Reading the interface between a minibinder and a lipocalin-like protein

The starting design is a 91-residue helical minibinder that lays its third helix across the strands of a lipocalin-like domain-containing protein from Flavobacterium. Its second and fourth helices reach neighboring parts of that target.

Target sequence: MKYFFFLLLFGLSLNLAAQECDYAEKFTDSLGTYKSTKDYVISEKNFAGKSSYIFFKLINSSGTPILNFQSIQKSADFIKATCFDGNSKLYLQLENGKIITLIHDTDESCGTMVRIEEENKYSRYLAGNFLFLTGSIEDLKSSPISLLRVKSVTEITDFIVKKEFVSELTGKTYQPSVYFMNYLKCIED

Starting design: MSEAARELAEYLREVRSEDFKRFLKIIIENGGAQIAFMLEQLRNLPPGEAVEVARGNARSAIRILEENMDDHPELRSVFREALSLLKGLLR

Predicted starting complex, target first:
């Protein structure tokens, strides 16, 4: 008798969980509308007292879509500097076999390192904004990603993109492989 | 500008280590990793080097702190002081 009501409640819950755009910033000025999503954990590695995090943020800056990449490393040992320049790229391998290239948007940007005495660790932060090429957004919406390749000034580093993991940093569950499928809609005009 | 950033860094250095860690964790959990690490940099570097990062993220930081202050009454003074100082960066 009441299974129609249960189906409605179940369907409503699914929609709520799948569609929220939770903006970190949204405002309008004389140049246009600016929107940015909150950071999302794409990769987290904790091993032997060392930690490595990658975060994505999506930005629409006056109609221009941007991927913000952030890398955080913590270690008791010195952490080698890494920089982005005009030749730097992100490569995203889709499960459908396509490779999507994003291009660094500015001149050289080098990470900064601080010593955190209270933890007896170094912490290095690197961020960069990357532009989408023509057709890339539609491709990223159509398939999960399986691999992230970061081409910096001095090195190329690969990160496996998991379907799901629980972050030790945040205590939350993330599904980075479907990140673009879920969130690119948030930065559309 | 430089004055507000210096005052923010000075305040952040005064926050107890355990409270600062909890404060950053809340910001990270709410999608503010860049902001959280900016604040960590300010606490550990001279304000001059971190000032531009703070300005670029001040509006985002303010929003996250305002949205979360009431959920964390044990850190209310940290939220309130950081908010006041971040708003000073925008003047």
């Amino acid at each position: 008798m009441k299974y129609f009501f249960f189906l409605l409640l179940f369907g409503l819950s699914l929609n709520l969980a799948a569609q929220e755009c939770d903006y970190a910033e949204k405002f309008t000025d004389s140049l246009g509308t600016y929107k940015s999503t909150k950071d999302y954990v794409i990769s987290e590695k904790n091993f032997a007292g060392k930690s490595s995090y990658i975060f994505f943020k999506l930005i629409n800056s006056s109609g221009t879509p941007i991927l913000n990449f952030q890398s955080i490393q913590k270690s008791a040992d010195f952490i080698k500097a890494t920089c982005f320049d005009g030749n730097s790229k992100l490569y995203l391998q889709l499960e459908n076999g396509k490779i999507i290239t994003l291009i660094h948007d500015t001149d050289e940007s080098c990470g900064t390192m601080v010593r955190i005495e209270e933890e007896n660790k170094y912490s290095r932060y690197l961020a960069g904004n990357f532009l989408f090429l023509t057709g890339s957004i539609e491709d990223l919406k159509s398939s999960p990603i399986s691999l992230l390749r970061v081409k910096s000034v001095t090195e190329i580093t690969d990160f496996i993109v998991k379907k799901e993991f629980v972050s030790e940093l945040t205590g939350k569950t993330y599904q980075p492989s479907v990140y673009f499928m879920n969130y690119l809609k948030c930065i559309e005009d | 500008m430089s004055e507000a950033a210096r005052e923010l860094a000075e305040y952040l250095r005064e926050v107890r280590s355990e409270d600062f860690k909890r404060f950053l964790k809340i910001i990270i959990e709410n999608g503010g990793a860049q902001i959280a690490f900016m604040l960590e940099q300010l606490r550990n570097l001279p304000p001059g080097e971190a000032v531009e990062v703070a300005r670029g993220n001040a509006r985002s930081a303010i929003r996250i702190l305002e949205e979360n202050m009431d959920d964390h009454p044990e850190l209310r003074s940290v939220f309130r002081e950081a908010l006041s100082l971040l708003k000073g960066l925008l003047r």

All structures here are predicted, and every change in binding is a computational model's assessment of them, not a measurement. Each variant makes one replacement in the working design, the best binder up to that point.

What happens when E40→K reverses a charge on the binder's third helix? The modelled interaction gets much weaker. The glutamate forms a salt bridge with target K74, hydrogen-bonds to S123 and rests against I116, although it lies near the negative E119. Lysine pairs with E119 but gives up the other contacts and brings a positive charge close to K74, apparently a poor trade. Binder S17 and K25 also lose hydrogen bonds.

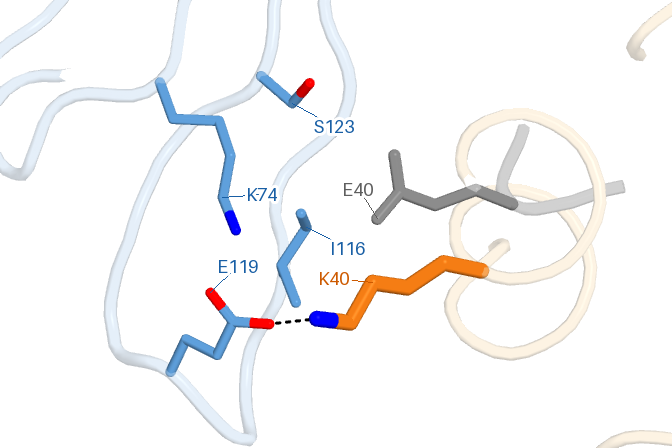
E40→K, with the old side chain in gray, the new one in orange, and target K74, I116, E119 and S123 in blue. The close-ups each come from a single predicted structure, whose polar contacts are dashed; the text follows the consensus of the predictions, so the two can differ.

How does E67→N, on the fourth helix, fare? This variant is predicted to bind more weakly. Neutral asparagine avoids the glutamate's like-charge encounter with target D22, but it loses the salt bridge to K38 and finds no lasting partner. The attraction seems to be worth more than the repulsion costs.

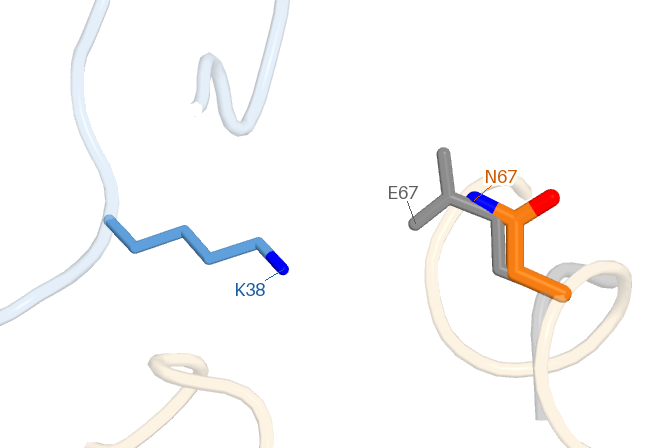
E67→N beside target K38.

What does K25→Q do on the second helix? It weakens the modelled interaction. Lysine and glutamine both hydrogen-bond to the backbone of target L169, so the contacts do not explain the difference.

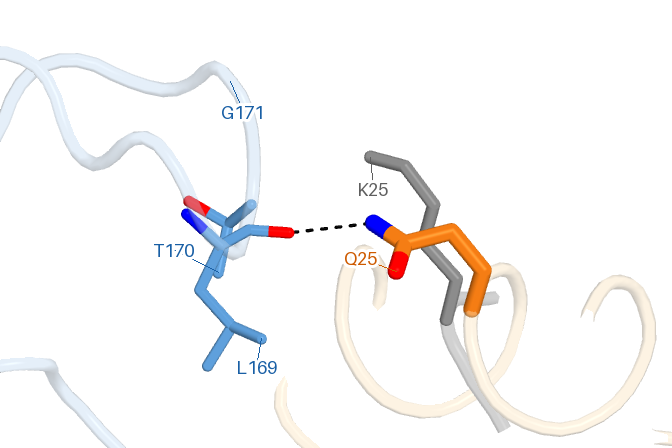
K25→Q with target L169, T170 and G171.

Suppose E40→D keeps the charge but shortens the side chain? Predicted binding is much weaker, and the model cannot place the binder with confidence. Aspartate is one carbon shorter and may be unable to reach target K74 and S123 together, though there is no reliable structure to check this against.

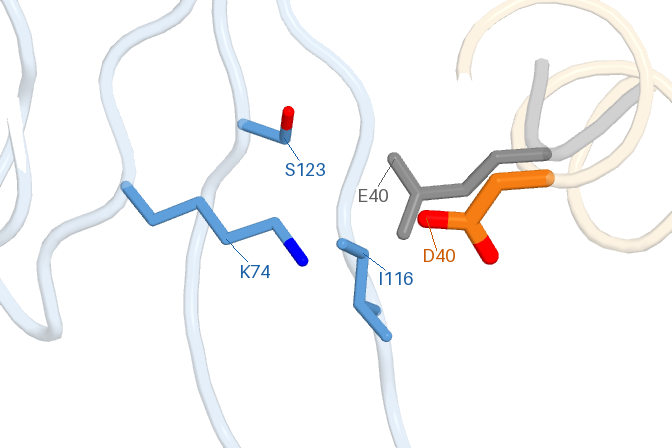
E40→D with target K74, I116 and S123.

What about E29→A, on the second helix? The modelled interaction gets stronger, and A29 enters the working design. Alanine keeps the contact with target T170 and the hydrogen bond to K172, which uses the binder's backbone and so needs no long side chain. It also settles against K172. A small residue may simply fit here better, even though a few contacts disappear elsewhere, including binder K25's hydrogen bond to target L169.

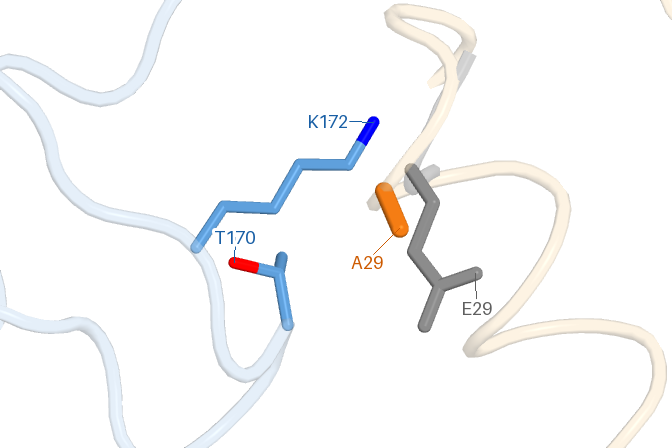
E29→A next to target T170 and K172.

How does an aromatic ring do in E40→Y? The variant is predicted to bind much more weakly than the working design. Tyrosine lies against target V114 and I116 and hydrogen-bonds to the backbone of R115, but the links to K74 and S123 are gone. Its added nonpolar contact evidently does not make up for them.

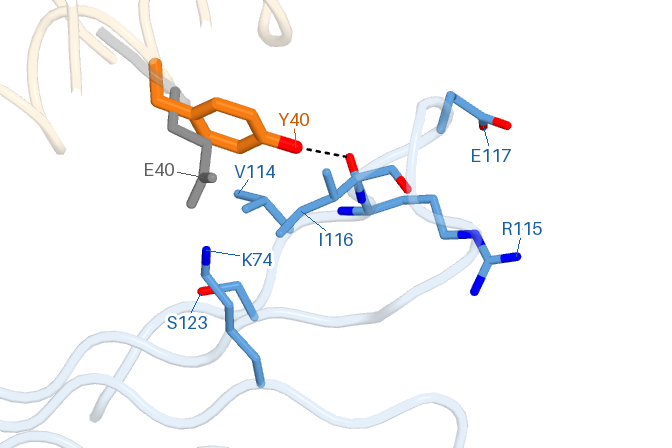
E40→Y among target K74, V114, R115, I116 and S123.

What follows if A29→L puts a larger nonpolar group on the second helix? A much weaker modelled interaction results, so alanine stays. Leucine still touches target T170 and retains the backbone hydrogen bond to K172, but no longer nestles against that residue. Since alanine outdoes both glutamate and leucine, small size probably matters more here than hydrophobicity.

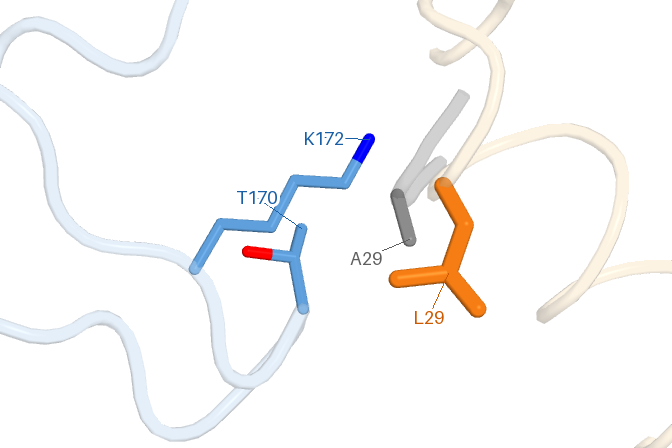
A29→L beside target T170 and K172.

Does K25→N make a difference? Predicted binding is about the same, and lysine is retained. In the working design this lysine only leans on target L169, which asparagine can do too. Elsewhere, binder F37 gains contacts with target T112 and V114, while binder Q34 loses hydrogen bonds to target D39 and K57. These shifts may offset each other.

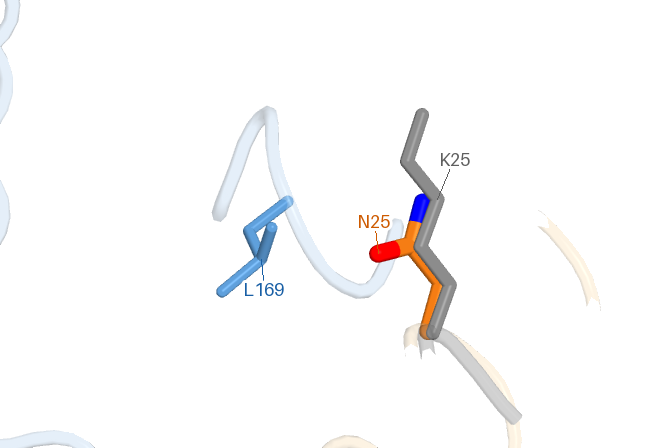
K25→N alongside target L169.

What is the effect of R43→Y on the third helix? The modelled interaction becomes far weaker. Arginine forms a salt bridge with target E118, whereas uncharged tyrosine only grazes it. Losing that charge pair is the likely cause, and a regained hydrogen bond from binder Q34 to target Y125 does not rescue the variant.

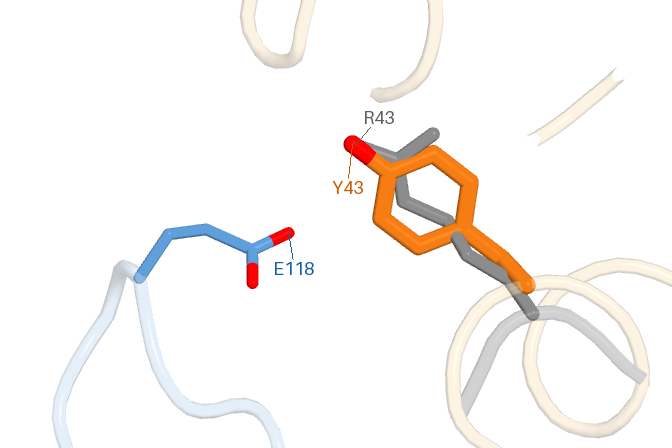
R43→Y with target E118.

And G31→Y, in the loop between the second and third helices? This variant is predicted to bind much more weakly, with no dependable placement on the target. The glycine's backbone hydrogen-bonds to the backbone of target D39. Glycine permits close approaches and turns that other residues resist, so a bulky ring may crowd the target or distort the loop.

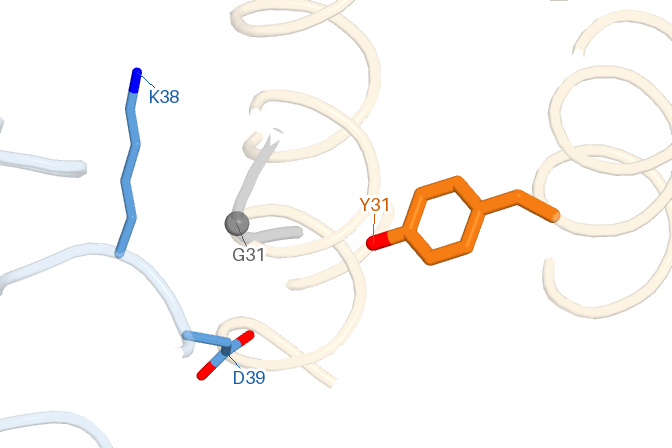
G31→Y laid onto the working design's pose, with target K38 and D39.

Where does K25→Y lead? To a much weaker modelled interaction. Tyrosine touches target L169 just as lysine does, and the only contact lost is between binder Q34 and target Q70. The ring may be awkward to accommodate, but the contacts hardly account for so large a drop.

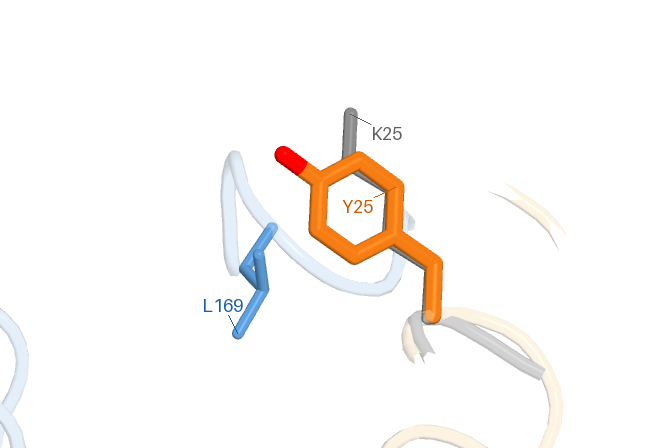
K25→Y next to target L169.

What comes of removing a hydroxyl from the fourth helix with S60→A? Predicted binding is essentially unchanged, and serine stays. Both side chains sit against target E25, which suggests that the hydroxyl contributes little.

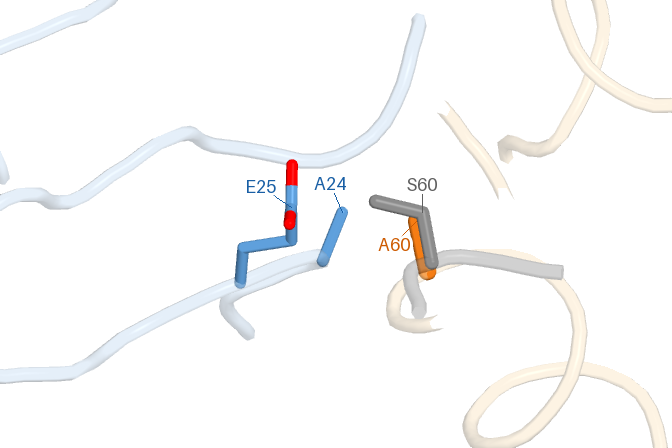
S60→A with target A24 and E25.

How does N44→Y, on the third helix, turn out? The variant is predicted to bind more tightly, and Y44 joins A29 in the working design. Asparagine already touches target V114 and I116. Tyrosine keeps both contacts and extends to E118, resting against it and forming a hydrogen bond. A ring with a polar tip plausibly suits this nonpolar patch bordered by an acid. Nearby shifts may also help: binder E40 now touches target V114 and is no longer close to the negative E119.

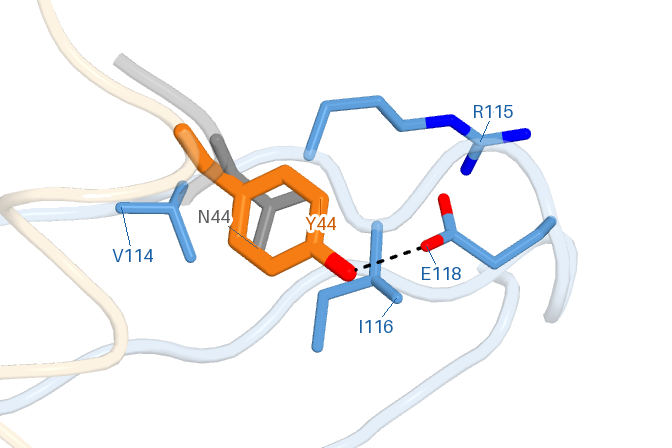
N44→Y among target V114, R115, I116 and E118.

What if S60→P places a proline in the fourth helix? The modelled interaction stays about as strong, and the replacement is not adopted. Proline keeps the contact with target E25 but loses the one with A24, while binder K21 comes to touch target E119. Proline often disrupts helices, yet no clear penalty appears here.

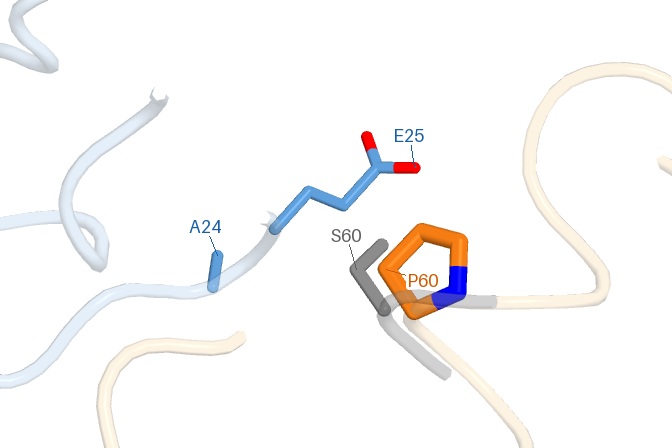
S60→P beside target A24 and E25.

What does A33→V do on the third helix? It makes predicted binding much weaker. Alanine sits against target D39 and F55, with its backbone hydrogen-bonded to D39. Valine preserves all this and also reaches target Q70, while binder K25 loses touch with target L169. The branched side chain may nudge the binder out of position or suit the helix less well, but the contacts do not settle the matter.

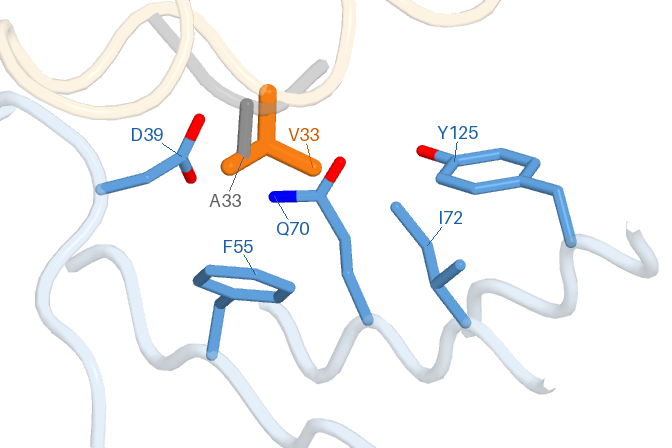
A33→V among target D39, F55, Q70, I72 and Y125.

The best design overall carries E29→A and N44→Y. It has a confidently modelled interface and is predicted to bind much more tightly than the starting design.

Final design: MSEAARELAEYLREVRSEDFKRFLKIIIANGGAQIAFMLEQLRYLPPGEAVEVARGNARSAIRILEENMDDHPELRSVFREALSLLKGLLR

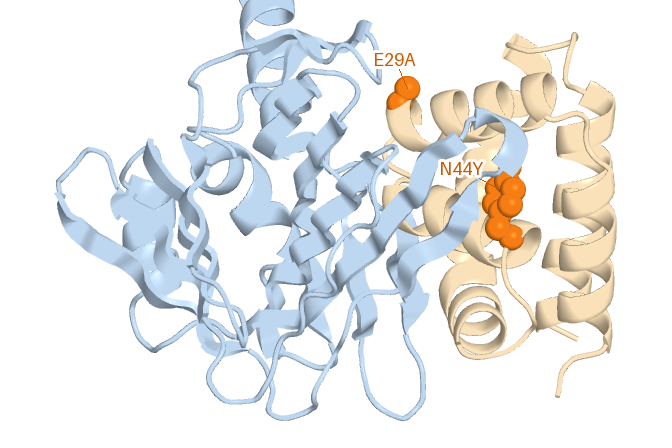
The whole final complex, with the target in pale blue, the binder in pale orange, and the side chains from E29→A and N44→Y as orange spheres.

For this target, the predictions favor a third helix that matches specific charges around a nonpolar patch. That means glutamate at binder position 40 for target K74 and S123, arginine at 43 for target E118, and tyrosine at 44 to cover target V114 and I116 while hydrogen-bonding to E118. On the fourth helix, glutamate at 67 is preferred to asparagine and pairs with target K38. Binder Q34 supplies hydrogen bonds, and binder F37 lies against target F55, I72 and Y125, though no variant tests either position.

Where the binder's backbone bonds to the target at positions 29, 31 and 33, the predictions favor small residues: alanine, glycine and alanine, respectively. Position 60 tolerates alanine or proline, while position 25 accepts asparagine but fares worse with glutamine and much worse with tyrosine. The changes to avoid are adding bulk at the small positions and giving up the salt bridges, and at position 40 even a shorter side chain of the same charge is disfavored.